Side-chain recognition between a minibinder and an actinomycete polyketide cyclase family protein

The surface covered by the binder consisted of one face of a helix, a short stretch of strand and the loops around them. It belonged to an Actinomycetes protein of the polyketide cyclase / dehydrase and lipid transport family.

Target sequence: MATVSVRQEFAQSPSALWAVVGDPAAAASWIPSVGSATMEGDVRHGVFTDGNPVRERIVAHDDENRTYTYEYVDGPLPLAECVSTIRVDAAGSGSVVSWDAEFTASGDDPAALEKDLEIGIGDIYRAALDEAGRLAQS

Starting sequence of the 88-residue helical minibinder: GEEILKEAEELYEEIKEKLEALREKYKGSNLSKKEIWEKMRLPRARIFLMYINAYIKVVILGIESEKVKEVLEKIKEEMQKFKKEYLQ

Structure prediction before any mutation:
Amino acid sequence: MATVSVRQEFAQSPSALWAVVGDPAAAASWIPSVGSATMEGDVRHGVFTDGNPVRERIVAHDDENRTYTYEYVDGPLPLAECVSTIRVDAAGSGSVVSWDAEFTASGDDPAALEKDLEIGIGDIYRAALDEAGRLAQS
Amino acid sequence: GEEILKEAEELYEEIKEKLEALREKYKGSNLSKKEIWEKMRLPRARIFLMYINAYIKVVILGIESEKVKEVLEKIKEEMQKFKKEYLQ
Repeated sequence: MATVSVRQEFAQSPSALWAVVGDPAAAASWIPSVGSATMEGDVRHGVFTDGNPVRERIVAHDDENRTYTYEYVDGPLPLAECVSTIRVDAAGSGSVVSWDAEFTASGDDPAALEKDLEIGIGDIYRAALDEAGRLAQS
Repeated sequence: GEEILKEAEELYEEIKEKLEALREKYKGSNLSKKEIWEKMRLPRARIFLMYINAYIKVVILGIESEKVKEVLEKIKEEMQKFKKEYLQ
């Protein structure tokens, strides 16, 4: 079991950040690697910017506490399991967004992919949080 | 600027070389195309990550160069062409 944990502070309020990141159906509006996203029931059907489809199940969504959790169903990354949580909290006069993933790689040699996955998932998260900060209204 | 375009063009050549190496590795194999596709799962994921990270970099830097966008599109086309060779 490997992990990615990304934290980023923002001058904007928790509500401002949650308005950007808190709707699973709106992933394509703020996650640069996601070209489109639609919901069918609890499953988000995304398409990465290279055309690769990805499916993720929303397993918990709590607007009051500004957090949601989703799991990887299938897609271009060789993940046997990946459970990710986005959370927005107050931090001083602004906010902090935490994006955590716990995952195992799939295939015959999962350890060979672990570092590549940590880097790639982390880069996806950091770029998305930079974009969320650009979109959030003070 | 010109540095980002050069980097994108180098990535395009690198991805083309990696895809061609995969084609060559399995040339003449008695495995089915589906079996070959599955055996390539690791290198395919690494190529995907190379593209996605480059795309993200262009977006973060606010690059509006049509030439850079064209190079990224060519990379996407090469990856889709490769996929069709094994999944059709």

Every structure and outcome here came from a computer model, not from an assay. Each round made one or two substitutions in the running best, at first the starting design, and the variant was compared with it. Substitutions always refer to the binder, and target residues are identified as such.

1. Q80H, in helix 3, made no appreciable difference to predicted binding. The model could not place the binder reliably with either the amide or the imidazole, so there were no contacts to compare. The starting design remained the running best.

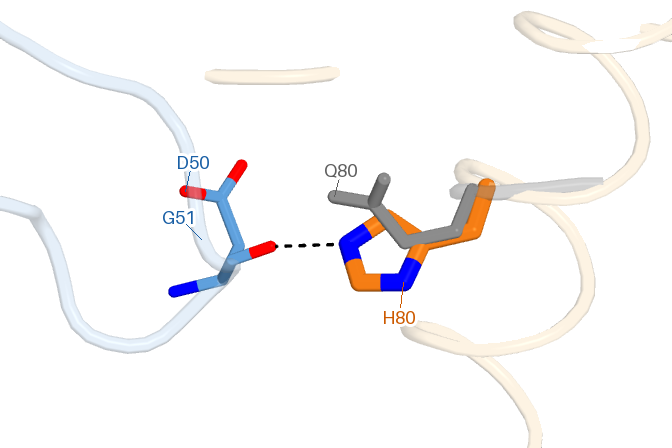
Q80H near target D50 and G51, with the old side chain gray, the new one orange and target residues blue, as in all close-ups. Here and below, any dashes link polar atoms that lie close in one sampled model; the text follows the consensus of the predictions, so the two can differ.

2. K76S, also in helix 3, was a predicted loss and was dropped. It replaced a long, positively charged side chain with a short, neutral one. Neither version settled on the target in a trustworthy way, leaving the loss without a structural explanation.

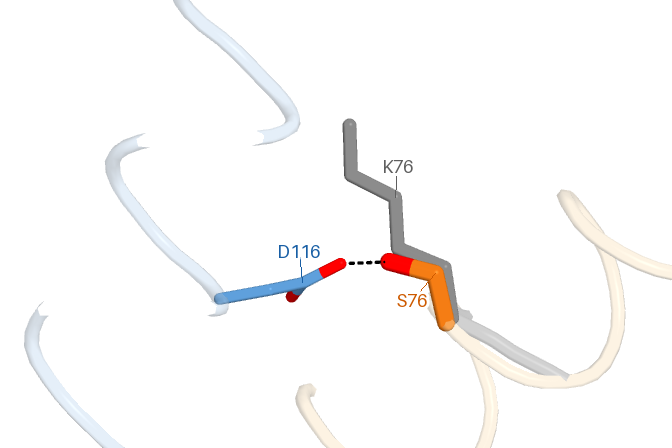
K76S with target D116, the old binder laid onto the new pose.

3. L49Y/I52L, in helix 2, made the design less likely to bind, by the model. The pair introduced a phenol and shifted the branch point of an aliphatic side chain. The binder's placement remained uncertain, and neither substitution could be blamed individually. Both were discarded.

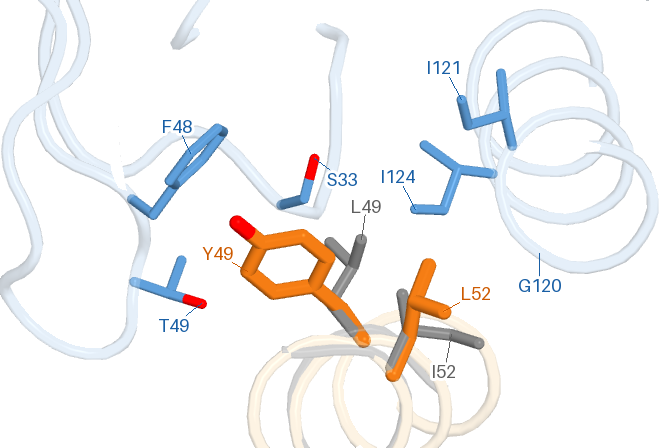
L49Y/I52L with target S33, F48, T49, G120, I121 and I124, the old binder laid onto the new pose.

4. R46N/M79Y was predicted to be damaging. It removed a positive charge from helix 2 and put an aromatic ring in place of a flexible methionine in helix 3. Again no dependable complex was available to interpret, and the starting design stood.

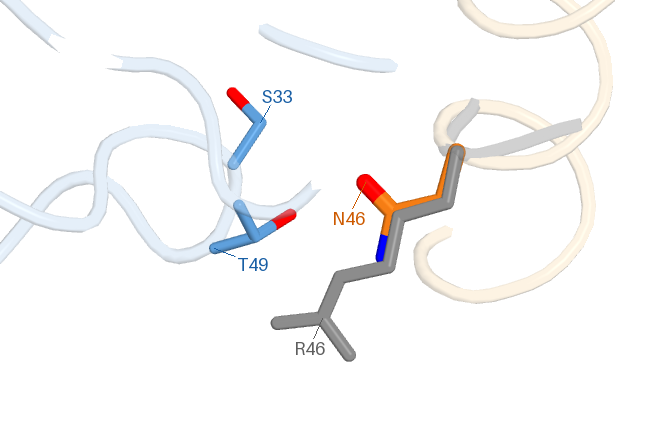
R46N with target S33 and T49, the old binder laid onto the new pose.

5. L49F, in helix 2, brought a large predicted gain and became the running best. Whereas the leucine design had no well-defined position, the phenylalanine lay against target L77, L117, G120 and I124. Glycine has no side chain, so target G120 probably left a hollow among these aliphatic residues that a broad, flat ring could cover. Tyrosine had offered a similar ring in round 3. Its hydroxyl may have been unwelcome in so nonpolar a site, although the accompanying I52L clouded that comparison.

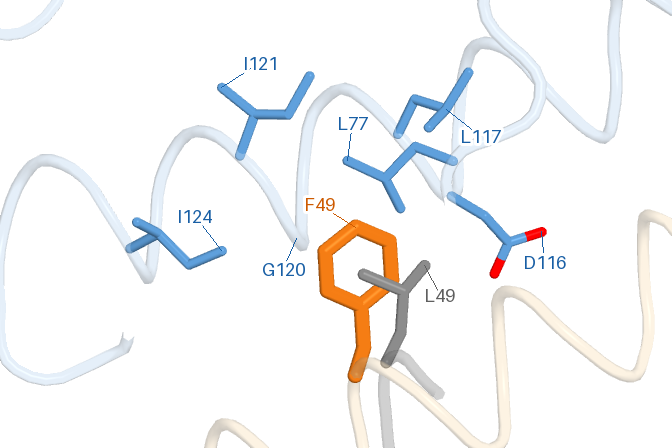
L49F among target L77, D116, L117, G120, I121 and I124.

6. With I56T, further along helix 2, the modelled interaction got stronger, and the substitution was kept. Isoleucine had touched target P32 and S33 in a loop and A127 in a helix, while threonine touched only P32. Since the gain came with less contact, a smaller, more polar side chain may have let the binder sit more comfortably against the loop.

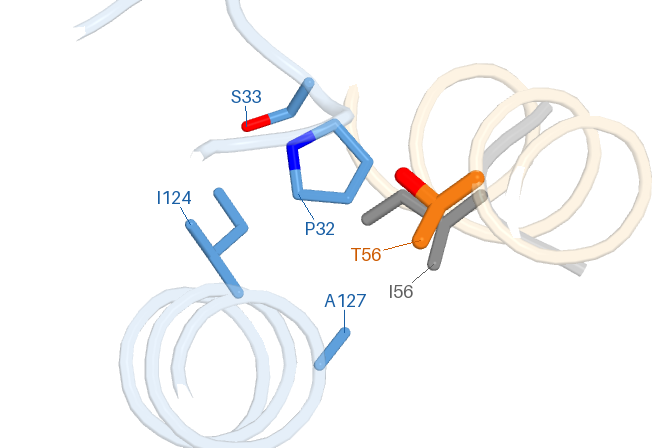
I56T beside target P32, S33, I124 and A127.

7. T56H caused a large predicted loss. Histidine kept the contact with target P32, extended to S33, I124 and A127, and hydrogen-bonded to both the side chain and backbone of S33. Binder Y51 also gained packing and a backbone hydrogen bond with target T49. These additions did not explain the loss, but the result fitted the inference that bulk was unwelcome at position 56. Threonine stayed.

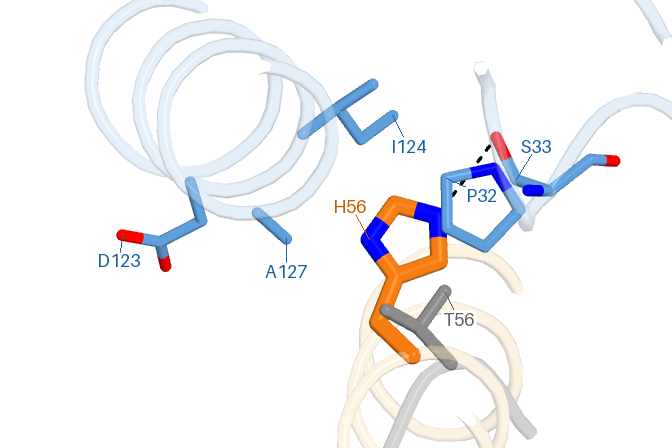
T56H beside target P32, S33, D123, I124 and A127.

8. F48K, in helix 2, was predicted to be severely damaging and was rejected. The binder's phenylalanine had nestled against the target's own F48, along with target D50, P76 and L77. With lysine, the model no longer found a reliable arrangement of the two proteins. A flexible, charged chain was presumably a poor substitute for a ring on this largely hydrophobic patch, even with an aspartate nearby.

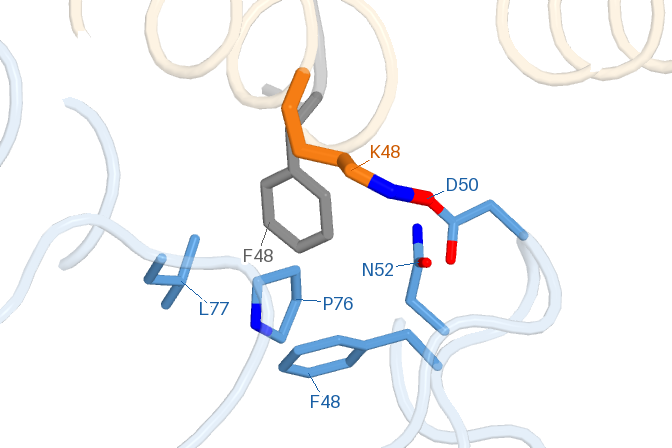
Binder F48K with target F48, D50, N52, P76 and L77.

9. R41A/A45V, in helix 2, was predicted to be advantageous, and both substitutions were carried forward. Arginine had lain along target P78, S106 and G107, whereas alanine met P78 and L113. At position 45, valine kept the contact with target P78 and added L117. Binder L42 also reached target A112, while binder I52 lost its packing with target S33, and binder M79 with target D50. A closer hydrophobic fit against the target helix was a plausible cause, but neither substitution was tested alone.

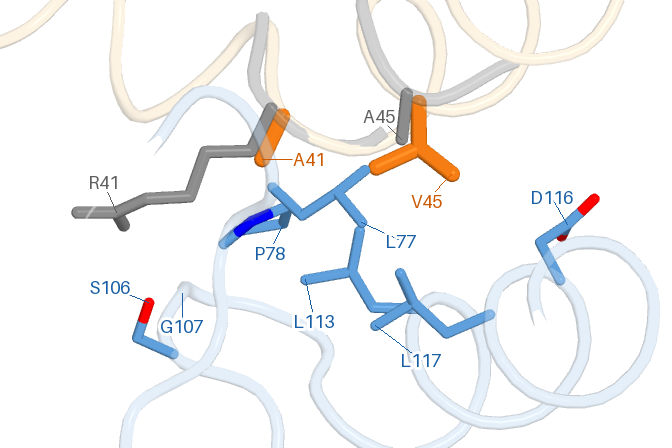
R41A/A45V with target P78, S106, G107, L113 and L117.

10. A41K/I60L, toward opposite ends of helix 2, was predicted to be tolerated, without displacing the running best. Lysine retained target P78 and L113 and added a hydrogen bond to the backbone of S106. Position 60 exchanged target P32 for A127 and E131. Meanwhile, binder K39 lost its salt bridge to target D108, and binder V45 parted from target L117, so gains and losses may have cancelled.

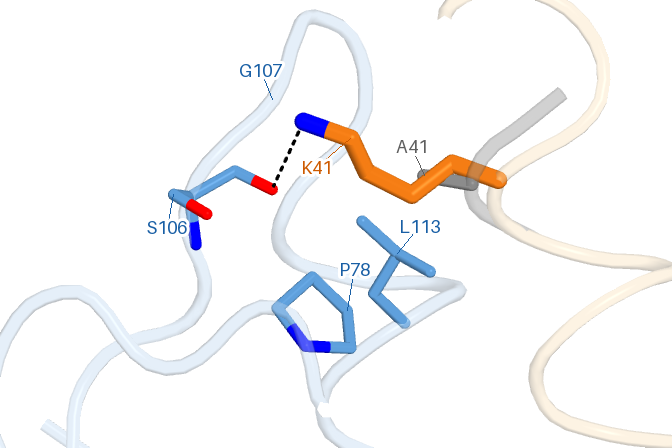
A41K near target P78, S106, G107 and L113.

11. I60L alone left the modelled interaction about as strong as before and was not kept. This time leucine held on to target P32 while reaching A127 and E131, and binder I52 shifted from target D50 to S33. The wider reach earned nothing, suggesting that either aliphatic shape served at this edge of the interface.

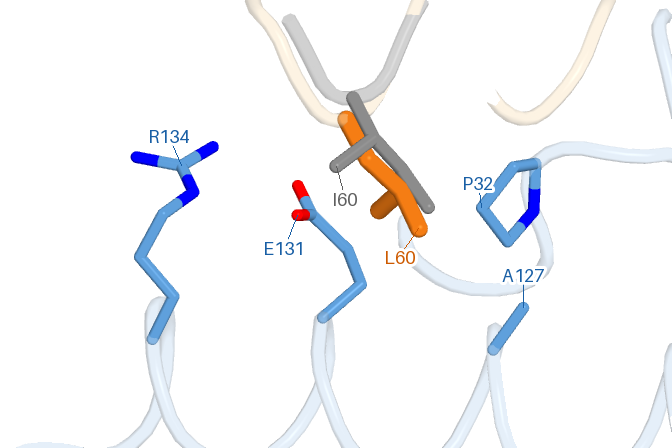
I60L near target P32, A127, E131 and R134.

12. A41L/F48Y made the design far less likely to bind, by the model, and was discarded. Leucine touched target P78 and L113, just as alanine had. Tyrosine stayed against target D50, P76 and L77 and hydrogen-bonded to D50, but lost contact with target F48. Binder V45 moved from target L117 to L113, binder I52 left target D50, and the salt bridge from binder K39 to target D108 disappeared. Accommodating the hydroxyl may have disturbed the fit, though the leucine could also have contributed.

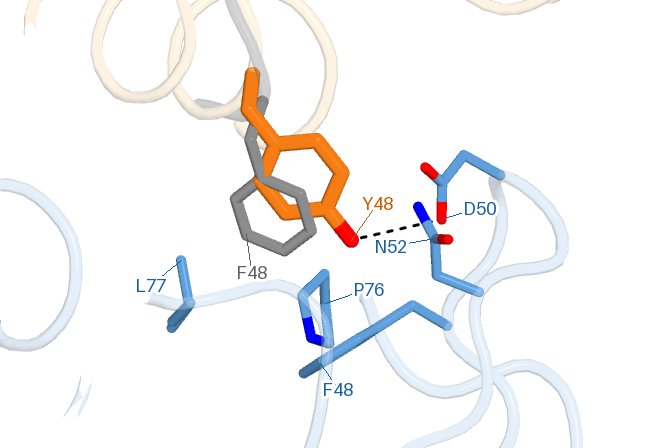
Binder F48Y with target F48, D50, N52, P76 and L77.

13. T56S/K76A produced neither a predicted gain nor a loss, and the running best stood. Serine still touched target P32, and alanine, like the lysine before it, touched target D50. Binder Y51 gained packing and a backbone hydrogen bond with target T49, and binder I52 moved from target D50 to S33. Binder V45 and I60 lost target L117 and P32, respectively. The result agreed with a preference for small residues at position 56 and suggested that the charge at 76 was dispensable in this variant.

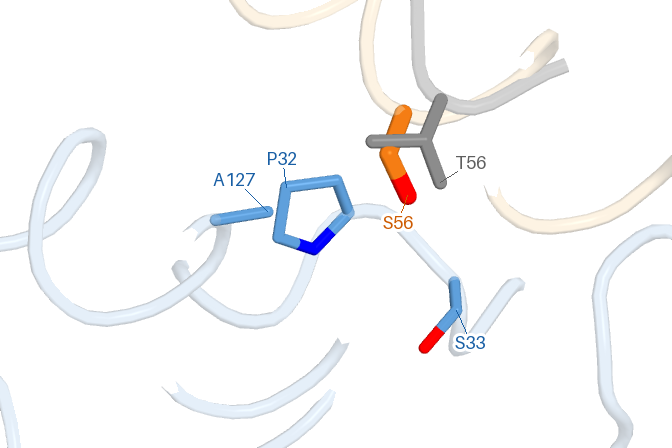
T56S beside target P32, S33 and A127.

14. Q80H, now made in a design with a defined interface, was again neutral in the prediction and was not adopted. Glutamine had only grazed target D50 and G51, and histidine made no consistent contact. This helix 3 position appeared too peripheral for the exchange to matter.

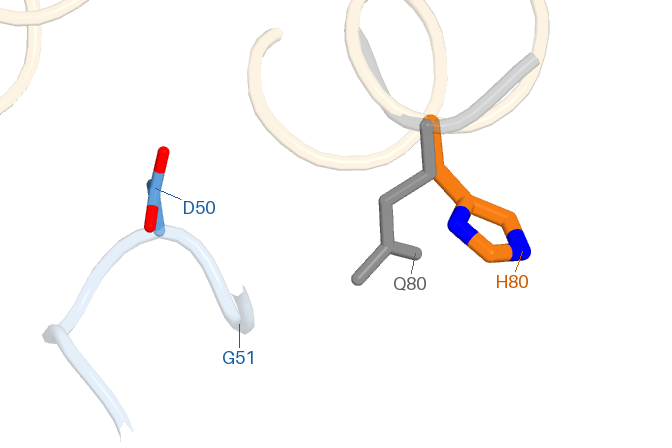
Q80H near target D50 and G51.

15. M79Y weakened the modelled interaction, so methionine was retained. Methionine had brushed target D50, and tyrosine made similarly faint contact with target N52. Such slight contacts did not account for the loss. The result did suggest that this substitution could have contributed to the outcome of round 4.

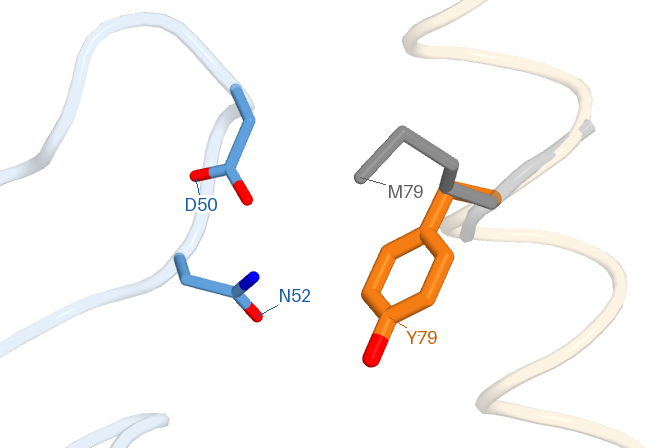
M79Y near target D50 and N52.

16. Y51R, in helix 2, was a predicted loss and was set aside. Tyrosine had rested on target D50. Arginine did so too, adding a salt bridge and a hydrogen bond to its backbone. Binder I52 and Y55 gained contact with target F48 and D50, respectively, but binder K83 lost its hydrogen bond to target N52. Charged groups must shed water to pair, and the new salt bridge may not have repaid that cost together with the loss of the ring and the K83 bond.

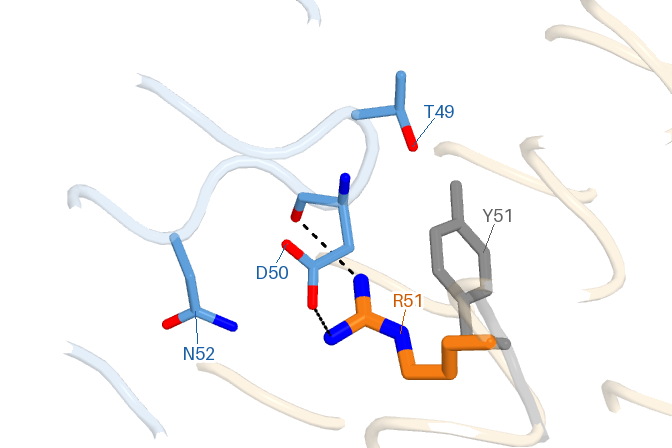
Y51R with target T49, D50 and N52.

17. With A41V/F48Y, the modelled interaction became much weaker, and the pair was rejected. Valine preserved alanine's contacts with target P78 and L113, and tyrosine preserved all of phenylalanine's, including target F48. Binder V45 lost target L117 and binder I52 moved from target D50 to S33, but both shifts had been tolerated in round 13. The contacts therefore explained little. F48Y, shared with round 12, was the likelier cause, although both variants also enlarged position 41.

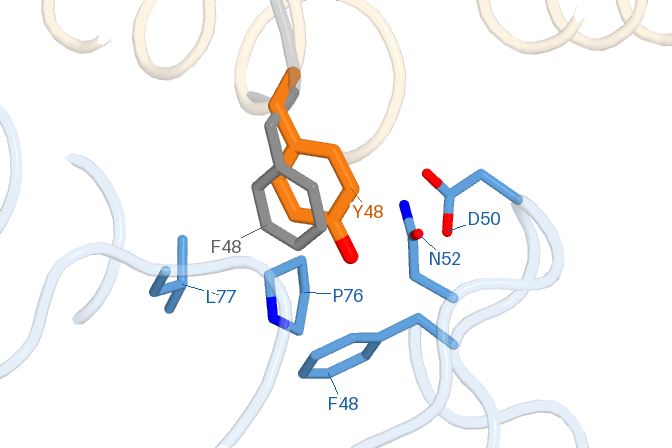
Binder F48Y beside target F48, D50, N52, P76 and L77.

18. V45I was predicted to be tolerated but offered no advantage, so valine stayed. Isoleucine kept target P78 and L117 and extended to L113 and D116. The site evidently had room for another carbon, but valine may already have supplied the useful packing.

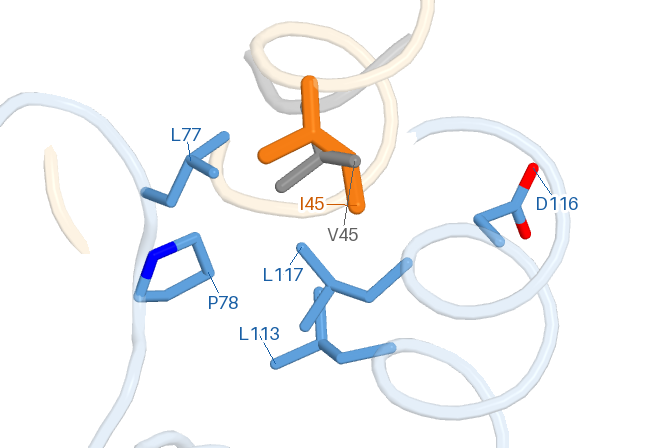
V45I among target L77, P78, L113, D116 and L117.

19. V45L left the design about equally likely to bind, by the model, and was not carried forward. Leucine met target P78 and L117 as valine had, while binder A41 lost target L113 and binder F49 lost target L77. Small adjustments among the neighbours seemed to absorb the longer side chain.

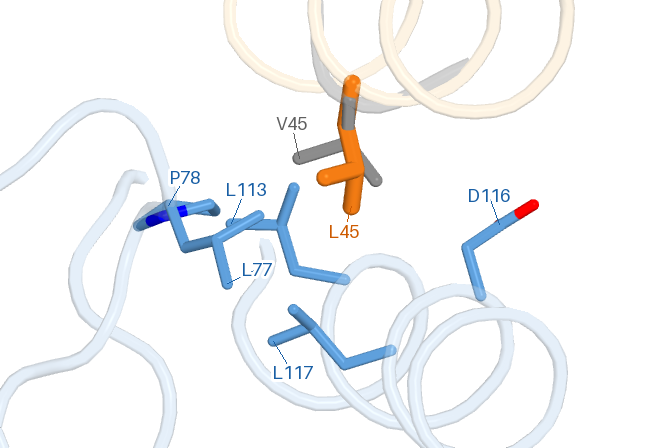
V45L among target L77, P78, L113, D116 and L117.

The best design overall was that of round 9. It carried R41A/A45V/L49F/I56T, had a confidently modelled interface and was predicted to be far more likely to bind than the starting design.

Final sequence: GEEILKEAEELYEEIKEKLEALREKYKGSNLSKKEIWEKMALPRVRIFFMYINAYTKVVILGIESEKVKEVLEKIKEEMQKFKKEYLQ

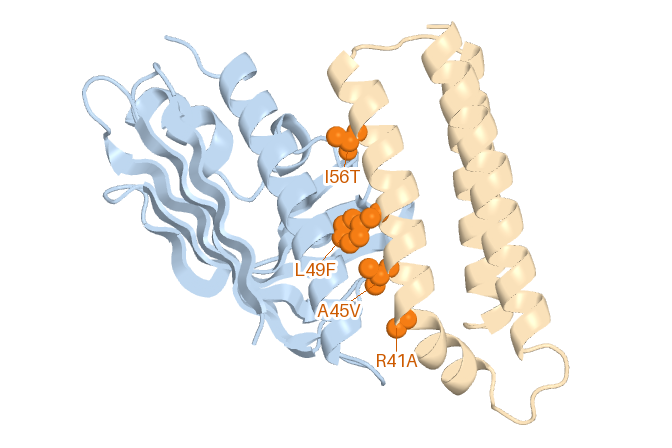
The whole final complex, with the target pale blue, the binder pale orange and side chains that differ from the start as orange spheres.

The predictions favored a binder whose helix 2 presented adjacent phenylalanines. Binder F49 covered target G120 and the surrounding L77, L117 and I124, while binder F48 lay between target F48, D50, P76 and L77. Beside this core, alanine at 41 with a branched aliphatic residue at 45 suited target P78, L113 and L117, with valine, isoleucine and leucine about equal at 45. Position 56, against target P32, did best with a small polar side chain, and position 60 accepted isoleucine or leucine.

Polar contacts bordered the core. Binder K39 and R46 formed salt bridges with target D108 and D116, and binder K83 hydrogen-bonded to target N52, although none of these was tested in isolation. The predictions disfavored lysine at 48, and probably tyrosine there too, as well as histidine or isoleucine at 56, arginine in place of Y51 and tyrosine at 79. Overall, they favored well-fitted nonpolar side chains at the centre of this surface over extra hydrogen bonds or charge pairs around target S33 and D50.